# Fitting an antibody to the strands of a KTSC domain

An exposed β-sheet poses a chemical problem: nonpolar side chains, charges and backbone groups lie close together, and a binder must suit them all at once. On this bacterial KTSC domain-containing protein, the strands present alanines and an isoleucine alongside glutamates and an arginine. The binder is an antibody Fv, mutated step by step, with each design compared against the current lead. All structures and binding outcomes here are predicted by computation, not measured.

Target sequence: MHGLDSLSLAAAGYDAREKELTLAFRHGGIYRYFGVPRRAYRALMRAESKGQFFTGQIRGHYRFEKLDSP

Starting Fv: VH: EVQLVESGGDLVKPGGSLKLSCAASGFTVSSKIMSWVRQTPDKRLEWVATIYAGGGRTYYPDTVKGRFTISRDNAKNTLYLQMSSLKSEDTAMYYCTRVMISTTNLALVIAYWGQGTSVTVSS VL: NIMMTQSPSSLAVSAGEKVTMNCKSSQSLVGDNGNNKYLAWYQQKPGQSPKLLIYWVSNRYSGVPDRFTGSGSGTDFTLTISSVQTEDLAVYYCHQGIIYSPWTFGGGTKLEIK

Here is the predicted structure of the unmutated complex.
């Protein structure tokens, strides 16, 4: 199975039309990142360490918002 | 207890406008994902609009994009659907809904439905 | 858009009988992220609003009797009622709740009790 293998990242979804990446964290909330090109999503999904990829290539590189608040 | 009470449904002519309201109780509207879903006379269900918690980003299917606007008034704990350029195919029962999202798989499910408010678009 | 097709469109059974109804999606609901939980079922009794019955393919919502079972994956999903009761008279809708796609519903299966 090729789901997310990161301890911190539980799920990802991508909307190519809107260029929106949605990430769910195992111990955190759900966040949506804007203006994310499809190639960045594909690279995240292929990354050996999705947590390291997120920290290096996604965090701080795109506008985002939190989608849920328990 | 969670309650969703829709109002504002009416008979309108094609090209007209209408604003639906949904009074929410038992939770804070801005903290949840909220949607409108309609049921047409043939009993089919169609998603109409979603507003996300927090920043309030909104999404619409192509069938209503540009004509409908979902919004909320957090002080009144009320969700709205502003409809304009109404067409006969917009005739439906409109349901206010509260949406639940899985924090482990991002699946969305409609946890609560209001009683609905009826909109008829006819000459 | 992902089309959801339900079958049969209607059926009538006697109380106590087992009922199986099907929902098929035009595309696999297993995303490239491996998630397969996007499918839900709703029950709408005559004169009422829909109510959540089954979420994330197979989880019964609070208060839903054990006779209701959801299953499936990919494109093929089923709802089974192991021993139908008279209060189960309703239309049943499947729904795909993919966050990155427009939501769509099946056309419904109407269950009648003879």
């Amino acid at each position: 199975m090729h789901g997310l293998d990161s301890l911190s990242l539980a799920a990802a979804g991508y909307d190519a039309r809107e260029k929106e990446l949605t990430l769910a964290f195992r111990h955190g909330g759900i966040y949506r990142y804007f203006g994310v090109p499809r190639r960045a999503y594909r690279a995240l999904m292929r990354a050996e360490s999705k947590g390291q990829f997120f920290t290096g290539q996604i965090r701080g590189h795109y506008r985002f918002e939190k989608l849920d608040s328990p | 207890e969670v309650q969703l009470v829709e109002s504002g449904g009416d008979l309108v002519k094609p090209g007209g406008s209408l604003k639906l309201s949904c009074a929410a109780s038992g939770f804070t509207v801005s903290s949840k994902i909220m949607s409108w879903v309609r049921q047409t006379p043939d009993k089919r269900l169609e998603w109409v609009a979603t507003i996300y918690a927090g920043g309030g980003r909104t999404y619409y299917p192509d069938t209503v994009k540009g004509r409908f606007t979902i919004s909320r008034d957090n002080a009144k704990n009320t969700l709205y659907l502003q409809m304009s350029s109404l067409k006969s195919e917009d005739t439906a029962m409109y349901y206010c809904t509260r949406v639940m999202i899985s924090t482990t798989n991002l699946a969305l499910v409609i946890a609560y439905w209001g009683q609905g408010t009826s909109v008829t678009v006819s000459s | 858009n992902i089309m959801m097709t339900q079958s049969p469109s209607s059926l009538a059974v006697s109380a106590g009988e087992k009922v199986t109804m099907n929902c098929k999606s035009s595309q696999s609901l297993v995303g490239d992220n491996g998630n397969n939980k996007y499918l839900a079922w709703y029950q709408q009794k005559p004169g009422q609003s829909p109510k959540l019955l089954i979420y994330w393919v197979s989880n019964r919502y609070s208060g839903v009797p054990d006779r209701f079972t959801g299953s499936g994956s990919g494109t093929d999903f089923t709802l089974t009622i192991s021993s139908v009761q008279t209060e189960d008279l309703a239309v049943y809708y499947c729904h795909q709740g993919i966050i990155y796609s427009p939501w769509t519903f099946g056309g419904g299966t109407k269950l009648e009790i003879k």

Numbering runs sequentially along each chain and follows no antibody convention.

## 1. Heavy-chain position 106

The first design has glutamine in place of heavy-chain Leu106, a CDR-H3 residue that packs against target Ala11, Ala12, Thr22, Ala24 and Ile30. There is reason to expect that this mutation makes binding much weaker. No reliable pose emerges. The patch is mostly nonpolar, so an amide probably gives up its water without finding hydrogen-bond partners.

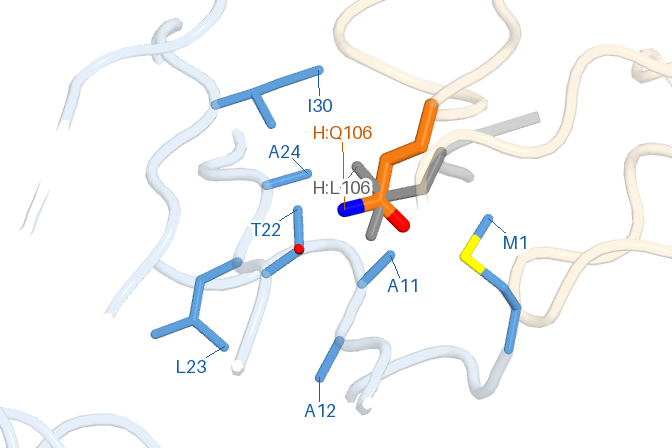
Glutamine (orange) in place of heavy-chain Leu106 (gray), near target Ala11, Ala12, Thr22, Ala24 and Ile30 (blue). The close-ups each come from a single predicted structure, whose polar contacts are dashed; the discussion ignores those that don't recur across predictions.

## 2. Heavy-chain 106 and light-chain 100

This design has arginine in place of heavy-chain Leu106, on that same patch, and phenylalanine in place of light-chain Tyr100, which rests on target Gly13. The binder's predicted hold is far weaker, and its placement is uncertain. Burying a charge among alanines is a plausible cause, although the loss of the tyrosine hydroxyl cannot be assessed separately.

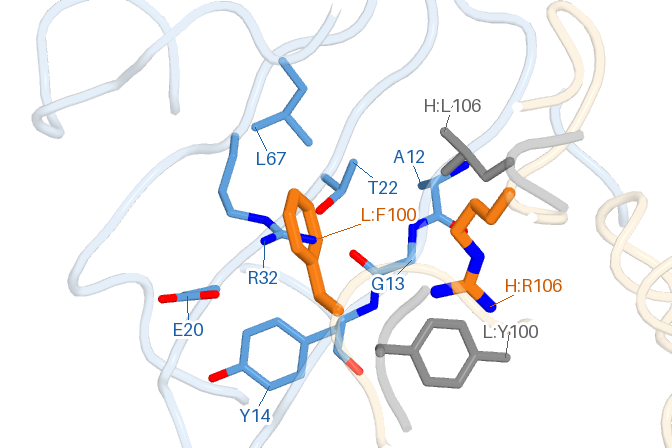
Heavy-chain Arg106 and light-chain Phe100, superimposed on the earlier pose near target Ala12, Gly13, Glu20 and Thr22.

## 3. Heavy-chain positions 52 and 53

In CDR-H2, tryptophan stands in place of heavy-chain Tyr52, which packs on target Leu67, and aspartate in place of Ala53, which grazes target Lys66, Leu67 and Asp68. Adding these mutations should make predicted binding tighter, and the design becomes the current lead.

Trp52 spans target Arg32 and Leu67. Asp53 hydrogen-bonds to the backbone of target Asp68 and Ser69, despite the like charge on Asp68. Light-chain Tyr100 also gains hydrogen bonds to target Glu20 and Thr22. Both the broader ring and the backbone bonds may help, but their shares are unknown.

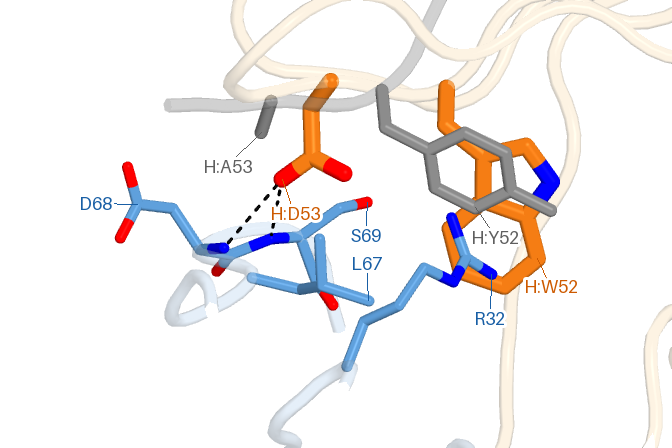
Heavy-chain Trp52 and Asp53 beside target Arg32, Leu67, Asp68 and Ser69.

## 4. Heavy-chain position 106

Here tyrosine is in place of heavy-chain Leu106, over the target's alanine-rich patch. Much weaker binding is expected, and no dependable pose is found. Tyrosine offers ample nonpolar surface, but its ring is bulky and its tip polar. Together with glutamine and arginine, it suggests that this spot needs a compact, wholly nonpolar side chain.

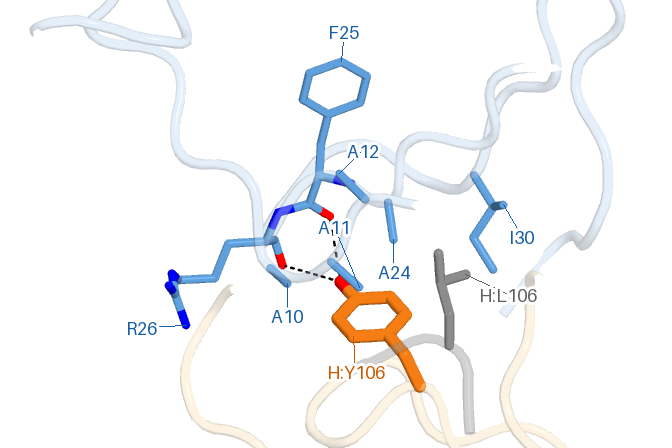
Tyrosine in place of heavy-chain Leu106, near target Ala11, Ala12, Ala24 and Ile30.

## 5. Heavy-chain positions 53 and 101

Serine is in place of heavy-chain Asp53, which bonds to the target backbone at Asp68 and Ser69, and valine is in place of heavy-chain Ile101, which packs on target Ile30 and Pro70. In this variant, the modelled hold is weaker.

Ser53 hydrogen-bonds to target Asp68 and, through its backbone, to Leu67, while Val101 keeps only Ile30. Heavy-chain Trp52 loses target Arg32, and heavy-chain Arg57 trades its salt bridge with target Glu20 for one with Glu65. Relieving the like charge may not repay this rearrangement, though neither mutation is tested alone.

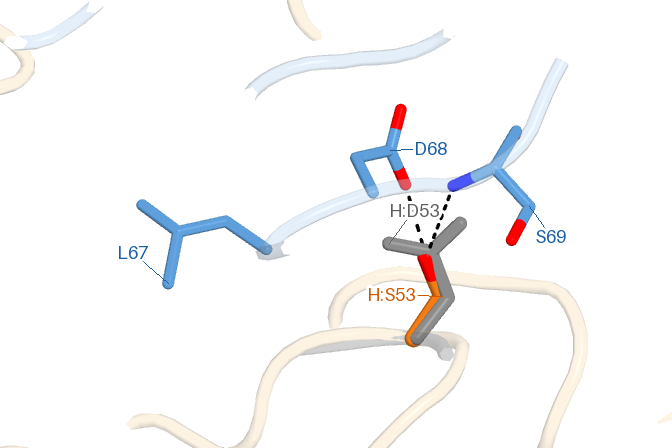
Serine in place of heavy-chain Asp53 near target Leu67, Asp68 and Ser69, with the earlier binder superimposed on the new pose.

## 6. Light-chain position 33

This design has phenylalanine in place of light-chain Asn33, a CDR-L1 residue that hydrogen-bonds to the backbone of target Ala10 and touches Ala11. The mutation should tighten predicted binding, and it is carried forward.

The ring packs against target Leu9, Ala10, Ala11, Ala12, Met45 and Lys50, bridging strand and helical residues. Light-chain Asn35 takes over the bond to Ala10. The gain probably comes from covering nonpolar surface while keeping that backbone group satisfied.

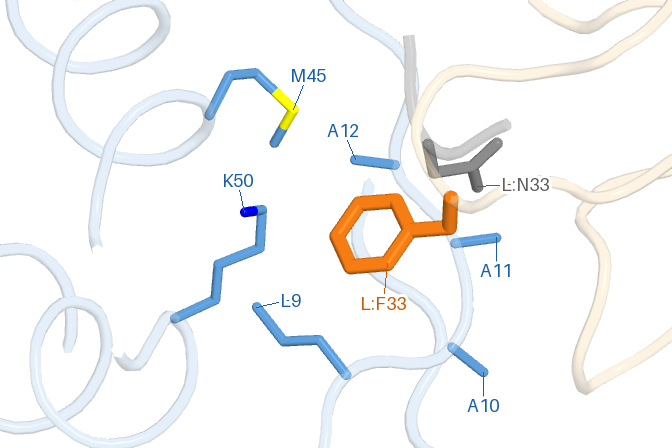
Phenylalanine in place of light-chain Asn33, among target Leu9, Ala10, Ala11, Ala12, Met45 and Lys50.

## 7. Heavy-chain position 100

Tryptophan is in place of heavy-chain Met100, which makes no consistent contact with the target. There is reason to expect binding that is neither stronger nor weaker, so the lead stands. The indole only brushes target Pro70, apparently burying too little to matter.

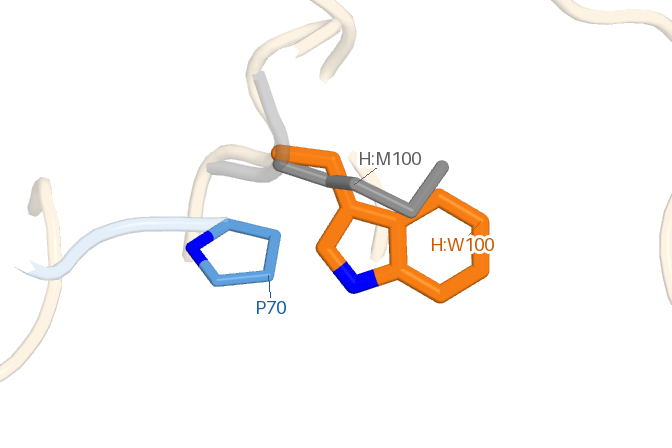
Tryptophan in place of heavy-chain Met100, near target Pro70.

## 8. Heavy-chain 102 and light-chain 33

Threonine is in place of heavy-chain Ser102, which skims target Ile30, and asparagine is in place of light-chain Phe33, which lies between the target's alanines and Met45. The predicted hold is much weaker, with no trustworthy pose. Losing the ring probably contributes. However, earlier leads dock with Asn33, so the threonine or the combination may also matter.

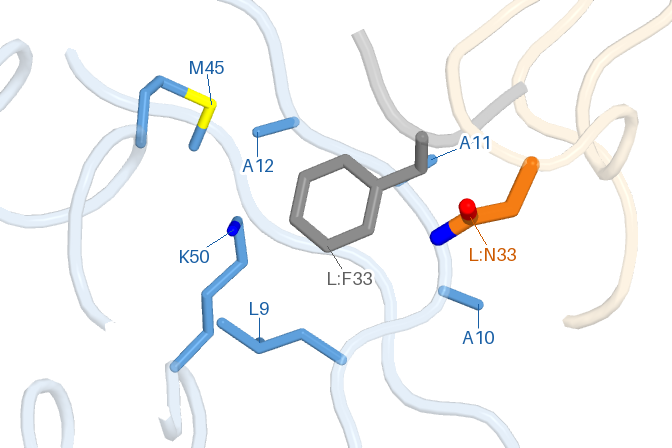
Asparagine in place of light-chain Phe33, superimposed on the earlier pose near target Leu9, Ala11, Met45 and Lys50.

## 9. Heavy-chain positions 55 and 101

Valine stands in place of both heavy-chain Gly55, whose backbone bonds to target Glu65, and heavy-chain Ile101, which now packs on target Ile30 and Ser69. Adding the pair should make modelled binding tighter, and this design becomes the current lead.

Val55 keeps the backbone bond and adds packing against Glu65, while Val101 retains isoleucine's partners. Heavy-chain Asp53 also settles against target Leu67. Closer CDR-H2 packing is a plausible explanation, but neither valine can be credited alone; Val101 also appears in design 5, which fares worse.

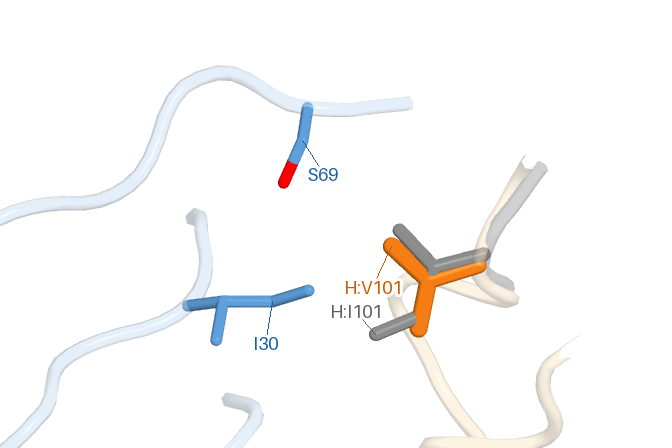
Valine in place of heavy-chain Ile101, beside target Ile30 and Ser69.

## 10. Heavy-chain positions 52 and 57

Proline is in place of heavy-chain Trp52, which covers target Arg32 and Leu67. Serine is in place of heavy-chain Arg57, which forms salt bridges with target Glu18 and Glu20 and packs on Phe34. These mutations are expected to weaken binding.

Pro52 scarcely reaches Arg32, and Ser57 offers the glutamates hydrogen bonds without a complementary charge. Heavy-chain Asp53 gains a salt bridge with target Arg32, which seemingly cannot offset the combined losses.

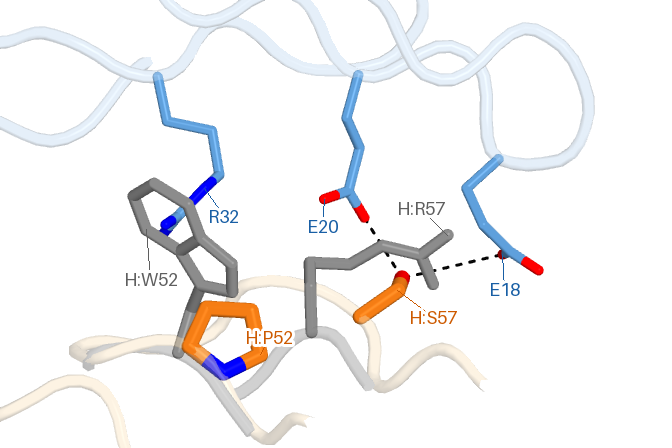
Heavy-chain Pro52 and Ser57 near target Glu18, Glu20 and Arg32, with the earlier binder superimposed on the new pose.

## 11. Heavy-chain position 31

Aspartate is in place of heavy-chain Ser31, a CDR-H1 residue in glancing contact with target Asp68 and Ser69. The binder's computed hold is essentially unchanged, and the lead stays. The aspartate is equally peripheral, so water probably screens its charge.

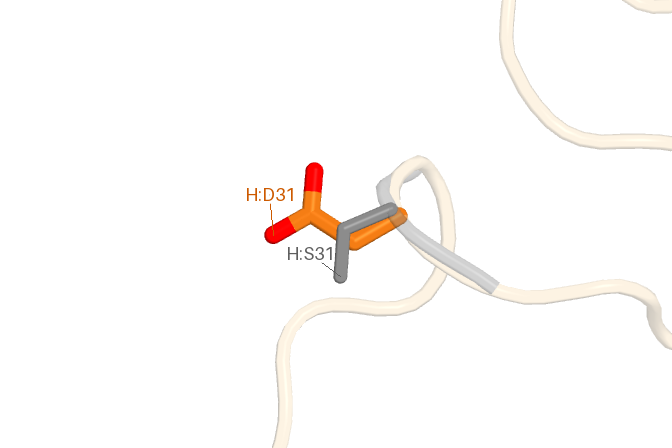
Aspartate in place of heavy-chain Ser31, with no target residue close enough to show.

## 12. Heavy-chain position 32

Arginine is in place of heavy-chain Lys32, which just reaches target Pro70. The mutation should make little difference to predicted binding, and it is not kept. Arg32 of the heavy chain packs on Pro70, and heavy-chain Asp62 pairs with target Arg17, but these contacts seem to add little.

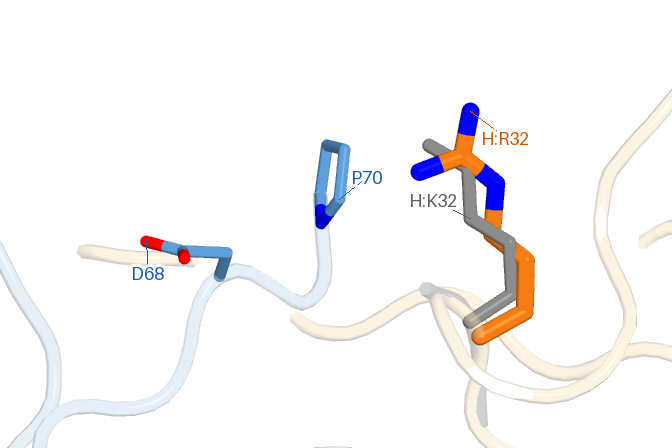
Arginine in place of heavy-chain Lys32, near target Asp68 and Pro70.

## 13. Light-chain position 103

Glutamine is in place of light-chain Trp103, a CDR-L3 residue with no lasting target contact. There is reason to expect about the same binding, and the lead is retained. Glutamine also stays clear of the target, which probably explains the tolerance.

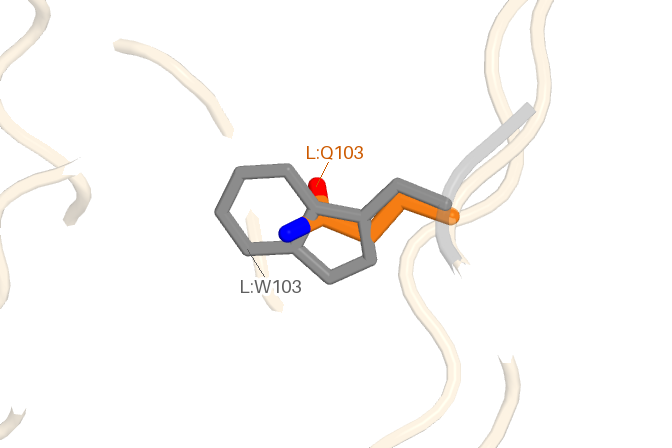
Glutamine in place of light-chain Trp103, with no target residue near enough to draw.

## 14. Heavy-chain position 101

Glycine is in place of heavy-chain Val101, which packs on target Ile30 and Ser69. In this variant, the predicted hold is weaker. Glycine loses both contacts and merely grazes target Pro70. Removing the side chain probably uncovers Ile30 and may loosen CDR-H3.

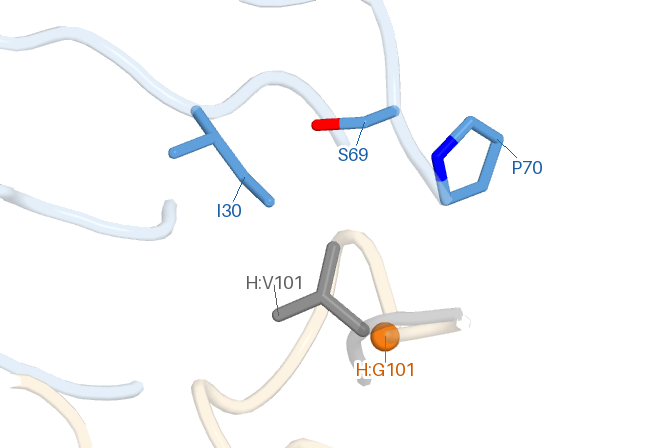
Glycine in place of heavy-chain Val101, near target Ile30, Ser69 and Pro70.

## 15. Light-chain positions 35 and 99

Tyrosine is in place of light-chain Asn35, which bonds to the backbone of target Ala10, and threonine is in place of light-chain Ile99, which packs on target Thr22. Adding these mutations should make modelled binding far weaker.

Tyr35 only brushes target His2, Thr99 has no stable contact, and light-chain Tyr100 loses its bond to target Glu20. Both light-chain loops give up interactions, so either mutation could be responsible.

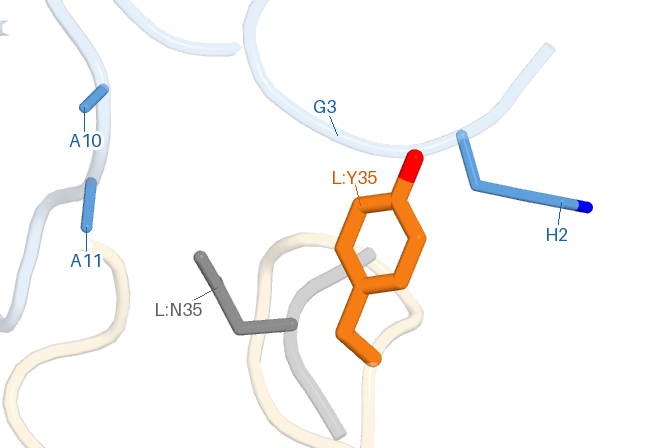
Tyrosine in place of light-chain Asn35, near target His2, Gly3, Ala10 and Ala11.

## 16. Heavy-chain positions 100 and 102

Tryptophan is in place of heavy-chain Met100, now lightly touching target Pro70, and glycine is in place of heavy-chain Ser102, at the edge of target Ile30. Binding is expected to be neither stronger nor weaker, so neither mutation is kept. Gly102 remains marginal, and Trp100 packs on Pro70, which again seems to offer little.

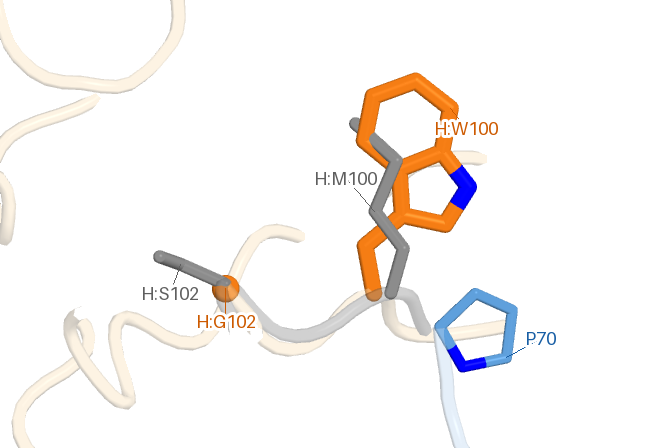
Heavy-chain Trp100 and Gly102, shown with target Pro70.

## 17. Heavy-chain position 102

Glycine alone is in place of heavy-chain Ser102, which skims target Ile30. The predicted hold is about the same, and the lead stands. Glycine's contact is similarly faint, suggesting that the serine hydroxyl is dispensable. Heavy-chain Lys32 and Thr104 pick up target Pro70 and Arg26, respectively, without evident benefit.

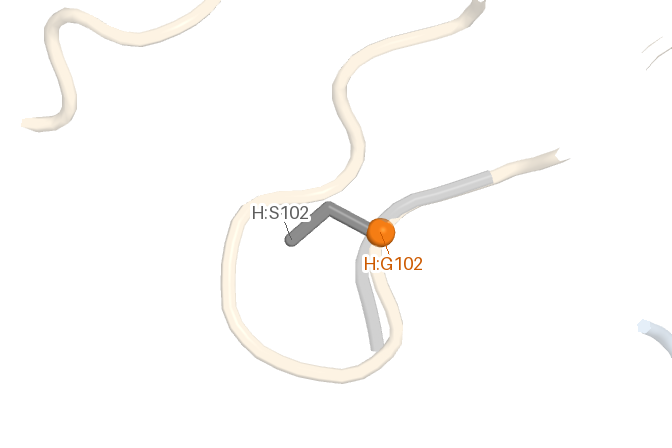
Glycine in place of heavy-chain Ser102, with no target residue close enough to appear.

## The resulting Fv

Design 9 is the best overall, carrying the mutations to heavy-chain Trp52, Asp53, Val55 and Val101 and light-chain Phe33. Its interface is confidently modelled, and its predicted binding is far stronger than that of the starting Fv.

Final sequence: VH: EVQLVESGGDLVKPGGSLKLSCAASGFTVSSKIMSWVRQTPDKRLEWVATIWDGVGRTYYPDTVKGRFTISRDNAKNTLYLQMSSLKSEDTAMYYCTRVMVSTTNLALVIAYWGQGTSVTVSS VL: NIMMTQSPSSLAVSAGEKVTMNCKSSQSLVGDFGNNKYLAWYQQKPGQSPKLLIYWVSNRYSGVPDRFTGSGSGTDFTLTISSVQTEDLAVYYCHQGIIYSPWTFGGGTKLEIK

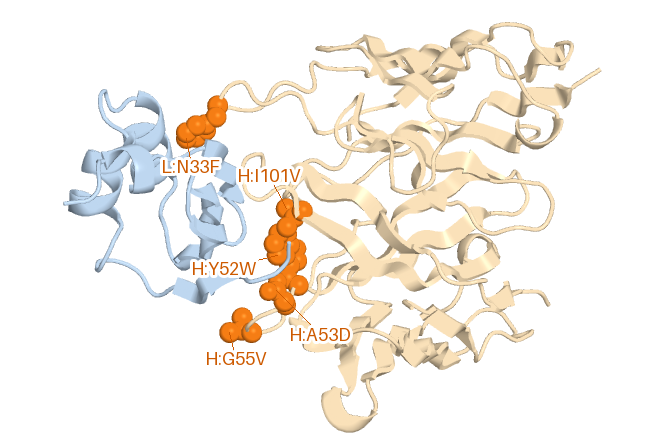
The final complex, with the target pale blue, the binder pale orange and the mutated side chains as orange spheres.

## What this target asks of a binder

The predictions favor nonpolar side chains matched to the space available. Leucine at heavy-chain 106 suits the patch around target Ala11, Ala24 and Ile30, and a branched aliphatic residue at heavy-chain 101 helps cover Ile30. Aromatic rings suit light-chain 33, between the target's alanines and Met45, and heavy-chain 52, over target Arg32 and Leu67.

They also favor a set of polar partners, though these are not tested singly. Heavy-chain Arg57 meets target Glu18 and Glu20, while heavy-chain Tyr59 and light-chain Tyr100 bond to target Glu20 and Arg32. Heavy-chain Asp53 and light-chain Asn35 engage the target's backbone. Heavy-chain Val55 and light-chain Ile99 add packing on target Glu65 and Thr22, respectively.

The predictions argue against polar, charged or bulky residues at heavy-chain 106, against glycine at heavy-chain 101, and against changes that strip away established packing and polar bonds together. They show little reward for reaching toward target Pro70 or altering side chains that scarcely meet the target.